Q: The target is the NFACT RNA-binding domain-containing protein from Coccolithovirus.

Target sequence: MRTYTLESNNKVYVGQNARDNEEMVLFFNEFDALWFHIEDESGPHVIVESASATDIKEASRYARGNHIGKCTVMYCNIRELSKNHKCAVGEFITPENYNTVTLKK

Starting antibody Fv: VH: EVQLVESGAEVKKPGSSVKVSCKASGDIFNYLTLSWVRQAPGQGLEWMGGILLVPGKANYAQKFQGRVTITADESTSTAYMELSSLRSEDTAVYYCARLAHYYDDDDGEEVVTAVWGQGTTVTVSS VL: QSALTQPASVSGSLGQSVTISCTGSSSDVGYYGYQSWYQQHPGKAPNLMIYDTNRQSGVSNRFSGSKSGNTASLTISGLQAEDEADYYCSSLGLSKGRVFGGGTKLTVL

Predicted complex (target, then binder):
């Protein structure tokens, strides 16, 4: 797991593998945090605790991972994620009406 | 073989603080999380808090919020728990532990770890 | 402070079987299967016996774990004197599940 500092001085946490993603989401589920992930692709899970509105676009750039070009990043409150016995390690079920950010080239 | 080795027994007065160290024989940061668990004489196990070792973010049980501080030092592979405003009921054995997690990685390796320190006896007496 | 409920004590005779229950919320036990069982002898740190329903390496096949609904169970067959110890369930899940059950003292008669 890697940590970066946003322009707001808030921390952004970025999972490096399925194990990081699993433990990171489970740890932060008890906090007021936003979760970010690229839509419809494999990628890092990204978390910002107590995110401000100005943090959202900056944080979503970390969720792009290795994707090149235009993409859509999902985000929601981390407490809206769920998991069942069919989910793999680091895999979670997103809420029906999550938010999005479009990142351009 | 990975081991957690804690600092020695301590005798403290009420109102003082204690800081227990927990040194890993390997890289402690491979654990991702580490917990502190205490056990008063004749009592059960009580989770006090834990730390996400990178970036060093701690979470505390509500009972200990405001009195406990959990930290880690990567350069020495050592975690710390400090308990302040000690009372007689804080007399206990204090364990550091990597609690068990069910974990399948992408390589299909099942990772199950549970490693406990030997425990640190803290006695609080007037 | 524990969301996991265990009986305070159980007993059984040499060679018999006992079962220790641990009941919690569905997020702590029933859906995620992250419950584990620890054995603790007096004066020693706990040892992991069962992770989810799987016996750990080096643990006797007399120990088995199972779950049904929001209850996990530890079964010890062929009771031996050395099985006399305290047994704790613990869970980690999407709820605040970094907790231990209250512990169960097993007495071998």
């Amino acid at each position: 797991m890697r940590t970066y500092t946003l322009e707001s001085n808030n921390k952004v946490y970025v999972g490096q593998n399925a194990r990081d993603n699993e433990e990171m989401v489970l740890f932060f589920n008890e906090f007021d945090a936003l979760w970010f992930h690229i839509e419809d692709e494999s990628g890092p899970h990204v978390i910002v605790e107590s995110a401000s509105a100005t943090d959202i676009k900056e944080a979503s750039r970390y969720a792009r991972g290795n994707h090149i070009g235009k993409c859509t990043v999902m985000y929601c409150n981390i407490r809206e994620l769920s998991k069942n016995h069919k989910c793999a390690v680091g895999e979670f079920i997103t809420p029906e009406n999550y938010n999005t950010v479009t990142l351009k080239k | 073989e990975v081991q957690l080795v804690e600092s020695g027994a301590e005798v403290k007065k009420p109102g003082s603080s204690v800081k227990v160290s927990c040194k890993a024989s390997g890289d402690i940061f491979n654990y991702l999380t580490l917990s502190w668990v205490r056990q008063a004489p004749g009592q059960g196990l009580e989770w006090m808090g834990g730390i996400l070792l990178v970036p060093g973010k701690a979470n505390y049980a509500q009972k200990f919020q405001g009195r406990v501080t959990i930290t880690a030092d990567e350069s020495t592979s050592t975690a710390y728990m400090e308990l302040s405003s000690l009372r007689s009921e804080d007399t206990a054995v204090y364990y550091c532990a990597r609690l068990a997690h069910y974990y399948d990685d992408d390589d299909g390796e099942e990772v199950v770890t549970a490693v406990w320190g030997q425990g640190t006896t803290v006695t609080v007496s007037s | 402070q524990s969301a996991l409920t265990q009986p305070a004590s159980v007993s059984g005779s040499l060679g018999q079987s006992v079962t220790i229950s641990c009941t919690g919320s569905s997020s702590d036990v029933g859906y995620y299967g992250y419950q584990s069982w620890y054995q603790q002898h007096p004066g020693k740190a706990p040892n992991l016996m069962i992770y989810d329903t799987n016996r750990q390496s080096g643990v006797s096949n007399r120990f088995s774990g199972s779950k049904s609904g929001n209850t996990a169970s530890l079964t010890i067959s062929g009771l031996q004197a050395e099985d006399e110890a305290d047994y704790y369930c613990s869970s980690l899940g999407l709820s605040k599940g970094r907790v231990f059950g209250g512990g169960t003292k097993l007495t071998v008669l």

A: All structures and binding changes here are computed predictions, not laboratory measurements.

Q: Numbering each chain sequentially, with H: for heavy, L: for light and no prefix for the target, what does Y to S at position H:31 do?

A: It comes out behind in the prediction. H:Y31 only grazes E23, yet the serine variant cannot be placed reliably on the target. So faint a contact does not explain the setback. The starting design remains the current lead.

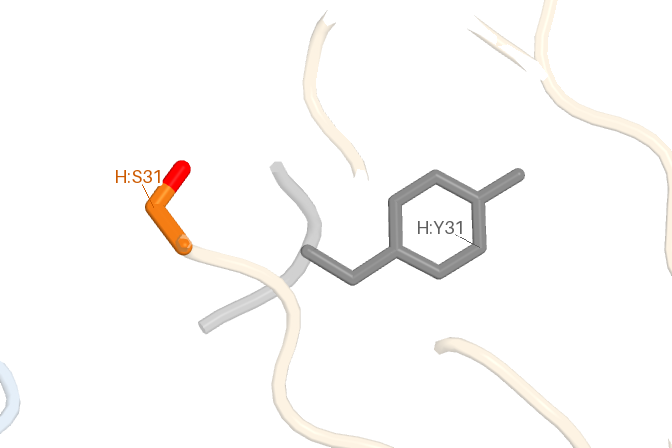
Y to S at position H:31 on the earlier pose, with the old side chain gray and the new orange; target residues, blue in close-ups, are too distant to appear. The close-ups each come from a single predicted structure, whose polar contacts are dashed; the discussion ignores those that don't recur across predictions.

Q: What about Y to F at position L:32 with G to P at position L:93?

A: The prediction is about level, so neither is kept. Phenylalanine rests against K83 as tyrosine does, suggesting that this contact needs no hydroxyl. Proline loses glycine's faint touch on L26, and H:Y103 leaves R19.

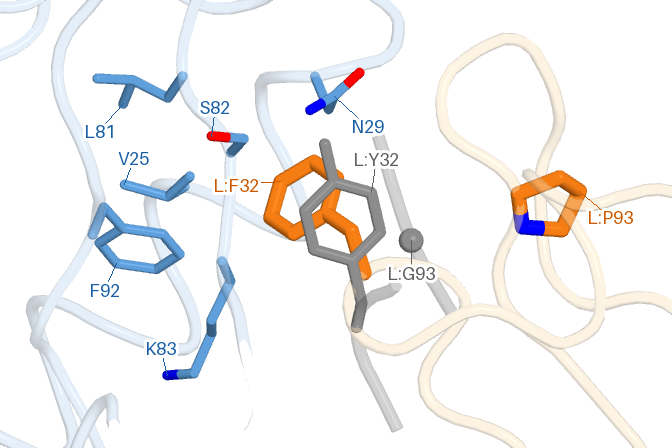
Y to F at position L:32 and G to P at position L:93, with N29, S82, K83 and F92.

Q: And L to Y at position H:32 with R to Q at position L:98?

A: The pair is expected to hurt and is dropped. Beforehand, H:L32 lies against E23 and L:R98 has no stable target partner. The variant's placement is uncertain, and neither mutation can be blamed alone.

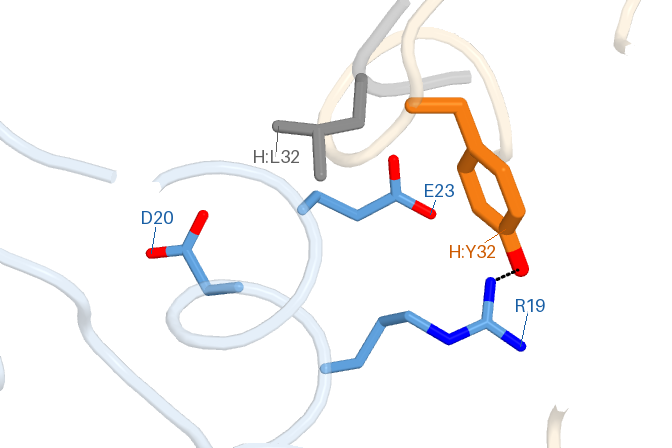
L to Y at position H:32, with R19, D20 and E23.

Q: How does N to F at position H:59 fare?

A: It falls behind in the prediction and is discarded. H:N59, in CDR-H2, sits against F27 and F31. Another ring might seem a natural partner, but no dependable pose emerges. Perhaps the site needs something smaller and polar.

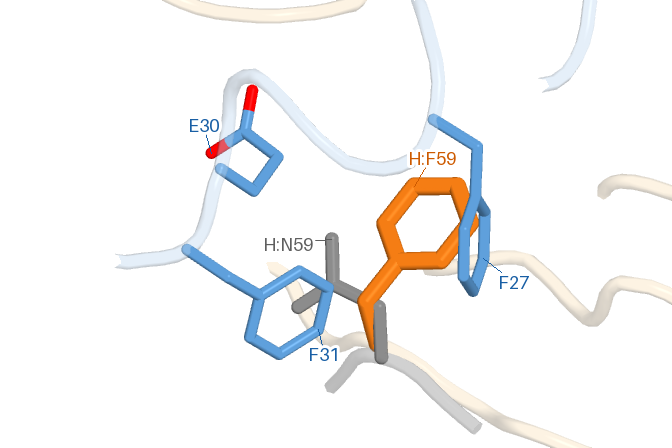
N to F at position H:59, with F27, E30 and F31.

Q: What happens with R to Y at position L:98?

A: This comes out ahead in the prediction and becomes the current lead. Neither residue at this CDR-L3 position holds a consistent target contact, and L:L94 loses its contact with N29. The mutation removes a positive charge, but the contacts leave the gain unexplained.

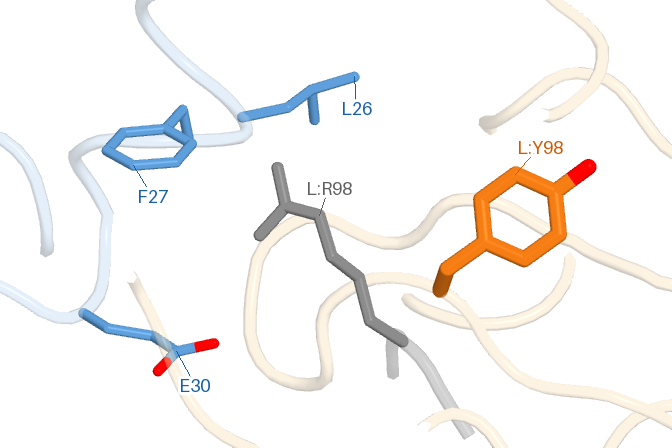
R to Y at position L:98, with L26, F27 and E30.

Q: The next round combines L to Y at position H:32, E to Y at position H:110 and L to Q at position L:94. What follows?

A: Together they are expected to help, and all three are carried forward. Where leucine touches M1 and E23, H:Y32 lies across R19, D20 and E23 and hydrogen-bonds to D20, plausibly a better match for this charged helix. H:Y110 reaches hydrophobic V89, whereas the glutamate has no regular partner. L:Q94 trades leucine's packing against L26, S82 and F92 for a hydrogen bond to the R79 backbone.

The binder also shifts, bringing H:N59 against E30, L:Y32 against F92 and L:Y34 against L26. No single mutation can take the credit, especially as H:Y32 also appears in an earlier losing pair.

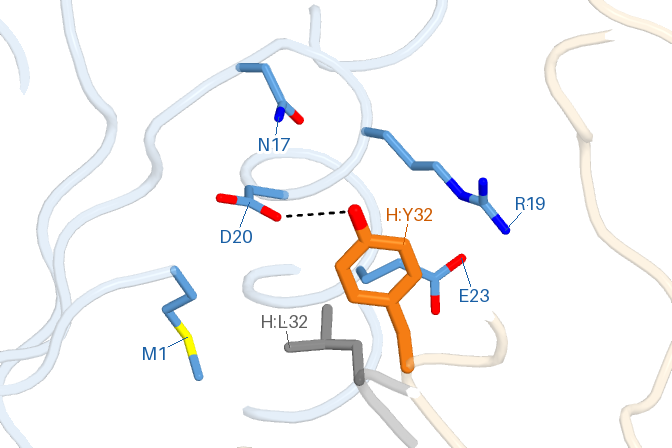
L to Y at position H:32, with M1, R19, D20 and E23.

Q: What of K to Y at position H:57, A to F at position H:58 and Y to R at position H:102?

A: They land far behind in the prediction, without a reliable pose, so the current lead stands. H:K57 lies against F27, F28 and F31 and forms a salt bridge with E49, which tyrosine cannot reproduce. H:A58 only brushes F27 and F31, while H:Y102 rests on V89. Lost charge pairing, added bulk or a charge beside valine could each contribute.

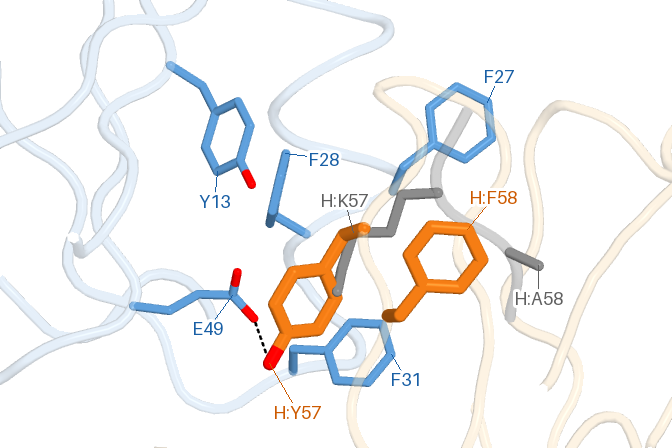
K to Y at position H:57 and A to F at position H:58, with F27, F28, F31 and E49.

Q: And V to I at position H:54 with S to G at position L:95?

A: The prediction puts this pair ahead, making it the current lead. Position H:54 just skims M1 either way. L:S95's hydrogen bond to R79 gives way to one from the L:G95 backbone to N29. The L:G93 backbone also bonds to N29, and H:H101 meets L26, although H:Y32 loses its bond to D20. Glycine's flexibility may let CDR-L3 settle around N29, but its effect is not isolated.

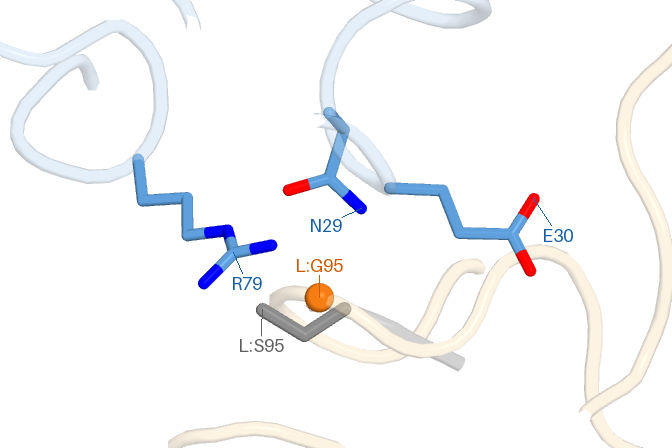
S to G at position L:95, with N29, E30 and R79.

Q: What does L to F at position L:92 do?

A: It is expected to hurt, so leucine stays. Both side chains contact L26, but with phenylalanine present, H:H101 no longer does. The larger ring may disturb how the two chains share that hydrophobic residue.

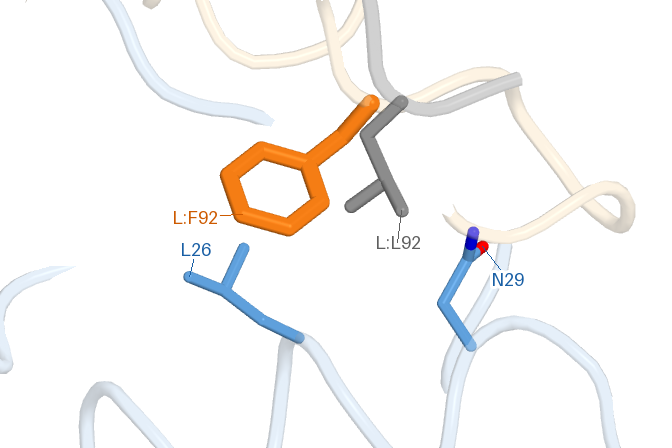
L to F at position L:92, with L26 and N29.

Q: How about Y to S at position H:31, Y to K at position L:31 and Y to F at position L:32?

A: Predicted binding is essentially unchanged, and none is adopted. H:S31 lightly touches M1, D20 and E23, where the tyrosine now has no lasting contact. L:Y31 packs against and hydrogen-bonds to both N29 and R79, while lysine simply rests on S82. L:F32 keeps tyrosine's contacts with L26, N29, L81, S82 and F92 and adds K83.

Among other changes, H:Y32 gains a hydrogen bond to R19 and H:N59 loses one to E30. Gains and losses may cancel.

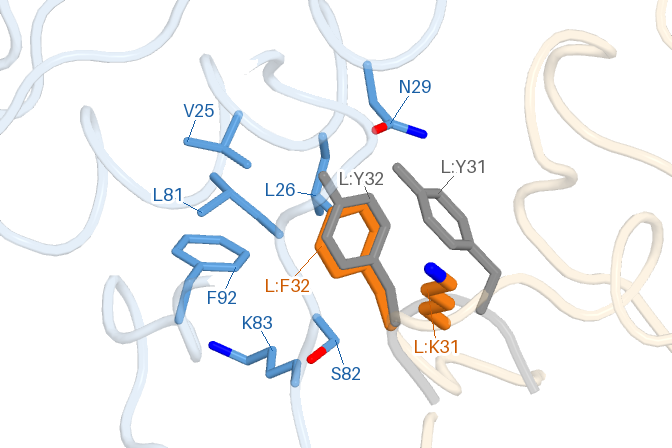
Y to F at position L:32 and Y to K at position L:31, with L26, N29, S82, K83 and F92.

Q: What about N to D at position H:59?

A: That comes out behind in the prediction and is set aside. Aspartate keeps the packing against F27 and F31, but replaces asparagine's hydrogen bond to E30 with two neighboring negative charges, which probably repel. The L:K96 and L:G97 backbones gain bonds to E30, while L:G95 loses its bond to N29.

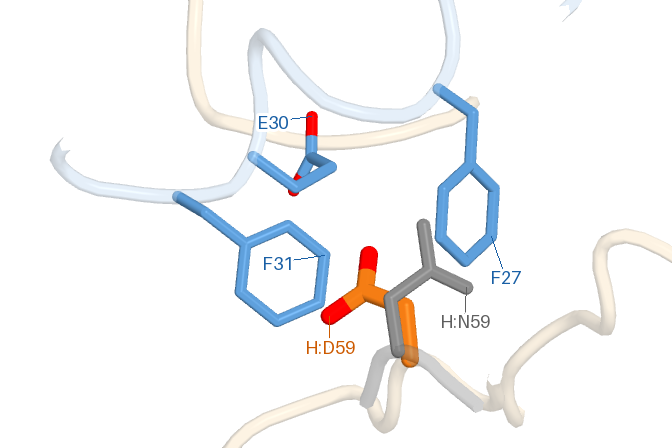
N to D at position H:59, with F27, E30 and F31.

Q: And H to F at position H:101 with Q to N at position L:94?

A: This round is roughly a tie in the prediction, leaving the current lead in place. Phenylalanine gives up histidine's contacts with E22 and L26. The shorter amide at L:94 keeps the bond to the R79 backbone and adds one to N29, as L:G93 loses its own. The two mutations may offset each other, or both may matter little.

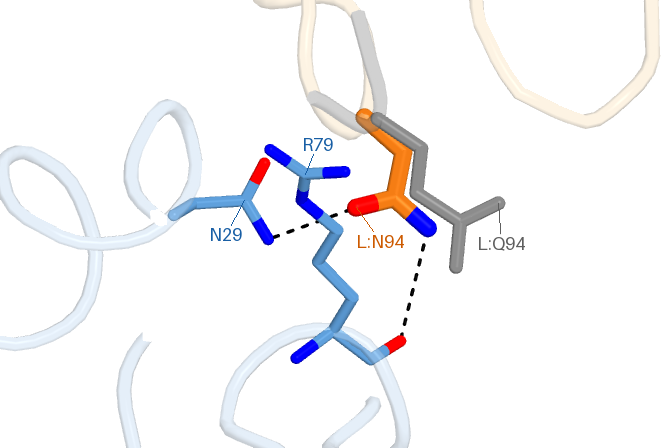
Q to N at position L:94, with N29 and R79.

Q: What comes of Y to E at position H:32?

A: The mutation is expected to hurt, and tyrosine is retained. Glutamate forms a salt bridge with R19 but gives up the ring's packing across R19, D20 and E23. H:R98 also loses its salt bridge with E23, though the H:T33 backbone gains a bond there. One new charge pair apparently does not repay those losses.

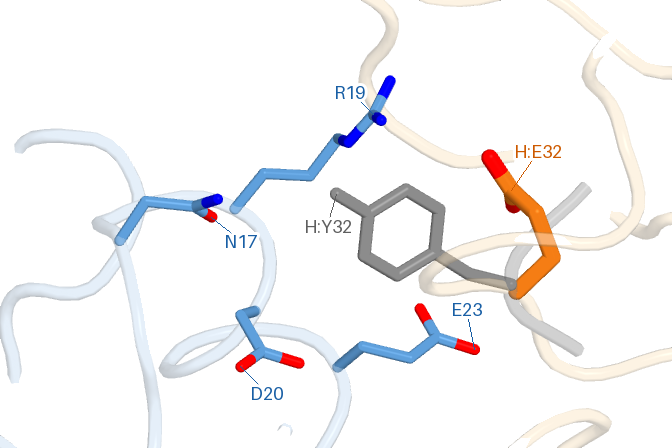
Y to E at position H:32, with R19, D20 and E23.

Q: How does K to S at position H:57 fare?

A: It drops far behind in the prediction and is not kept. The variant has no trustworthy pose. Serine is uncharged and presumably too short to cover F27, F28 and F31 or reach E49. As a lone mutation, it points directly to this lysine's importance.

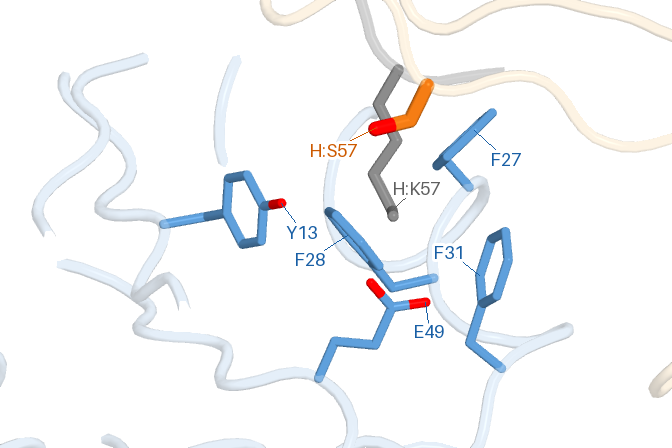
K to S at position H:57, with F27, F28, F31 and E49.

Q: And Y to A at position H:102?

A: Little change is expected, so the current lead holds. Tyrosine rests on V89 and bonds to R19 through its backbone, whereas alanine only grazes V89. H:P55 gains contact with M1 and H:H101 leaves L26. This CDR-H3 ring seems dispensable.

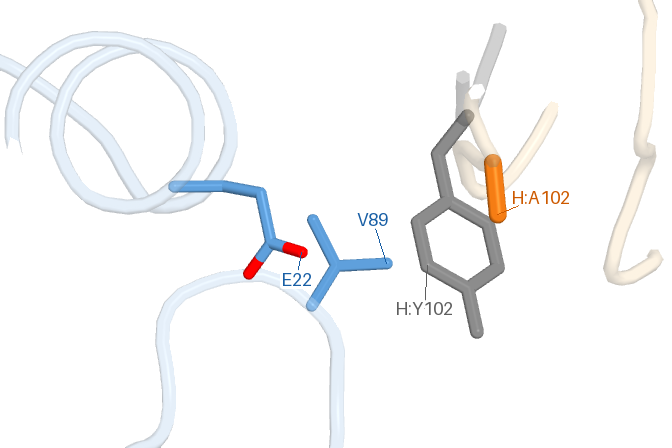
Y to A at position H:102, with E22 and V89.

Q: Which design is best overall?

A: The one from round eight, far ahead of the start in the prediction, with moderate confidence in its modelled interface. It carries H:Y32, H:I54, H:Y110, L:Q94, L:G95 and L:Y98.

Its sequence: VH: EVQLVESGAEVKKPGSSVKVSCKASGDIFNYYTLSWVRQAPGQGLEWMGGILLIPGKANYAQKFQGRVTITADESTSTAYMELSSLRSEDTAVYYCARLAHYYDDDDGEYVVTAVWGQGTTVTVSS VL: QSALTQPASVSGSLGQSVTISCTGSSSDVGYYGYQSWYQQHPGKAPNLMIYDTNRQSGVSNRFSGSKSGNTASLTISGLQAEDEADYYCSSLGQGKGYVFGGGTKLTVL

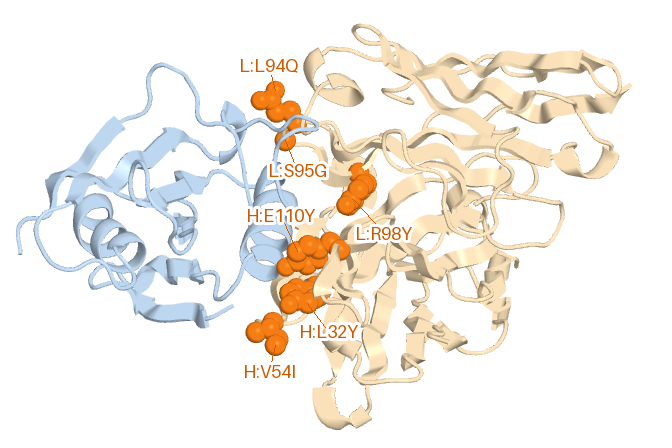
The whole final complex, with the target pale blue, the binder pale orange and side chains that differ from the start as orange spheres.

Q: What does this target want from a binder?

A: The predictions most clearly favor lysine at H:57, with its long chain against F27, F28 and F31 and its charge paired with E49. They also favor a neutral amide at H:59 beside E30, tyrosine over glutamate at H:32 along the charged helix, and leucine at L:92 against L26. Tyrosine at L:98 is preferred for no evident structural reason.

Combined mutations give more tentative support to an aromatic ring at L:32, an amide at L:94 for the R79 backbone, and glycine at L:95 near N29. Position H:102 appears tolerant.

The predictions argue against shortening and neutralizing H:57, putting a bulky ring at H:59 or L:92, and placing an acid at H:59 or H:32, even where it makes a new salt bridge.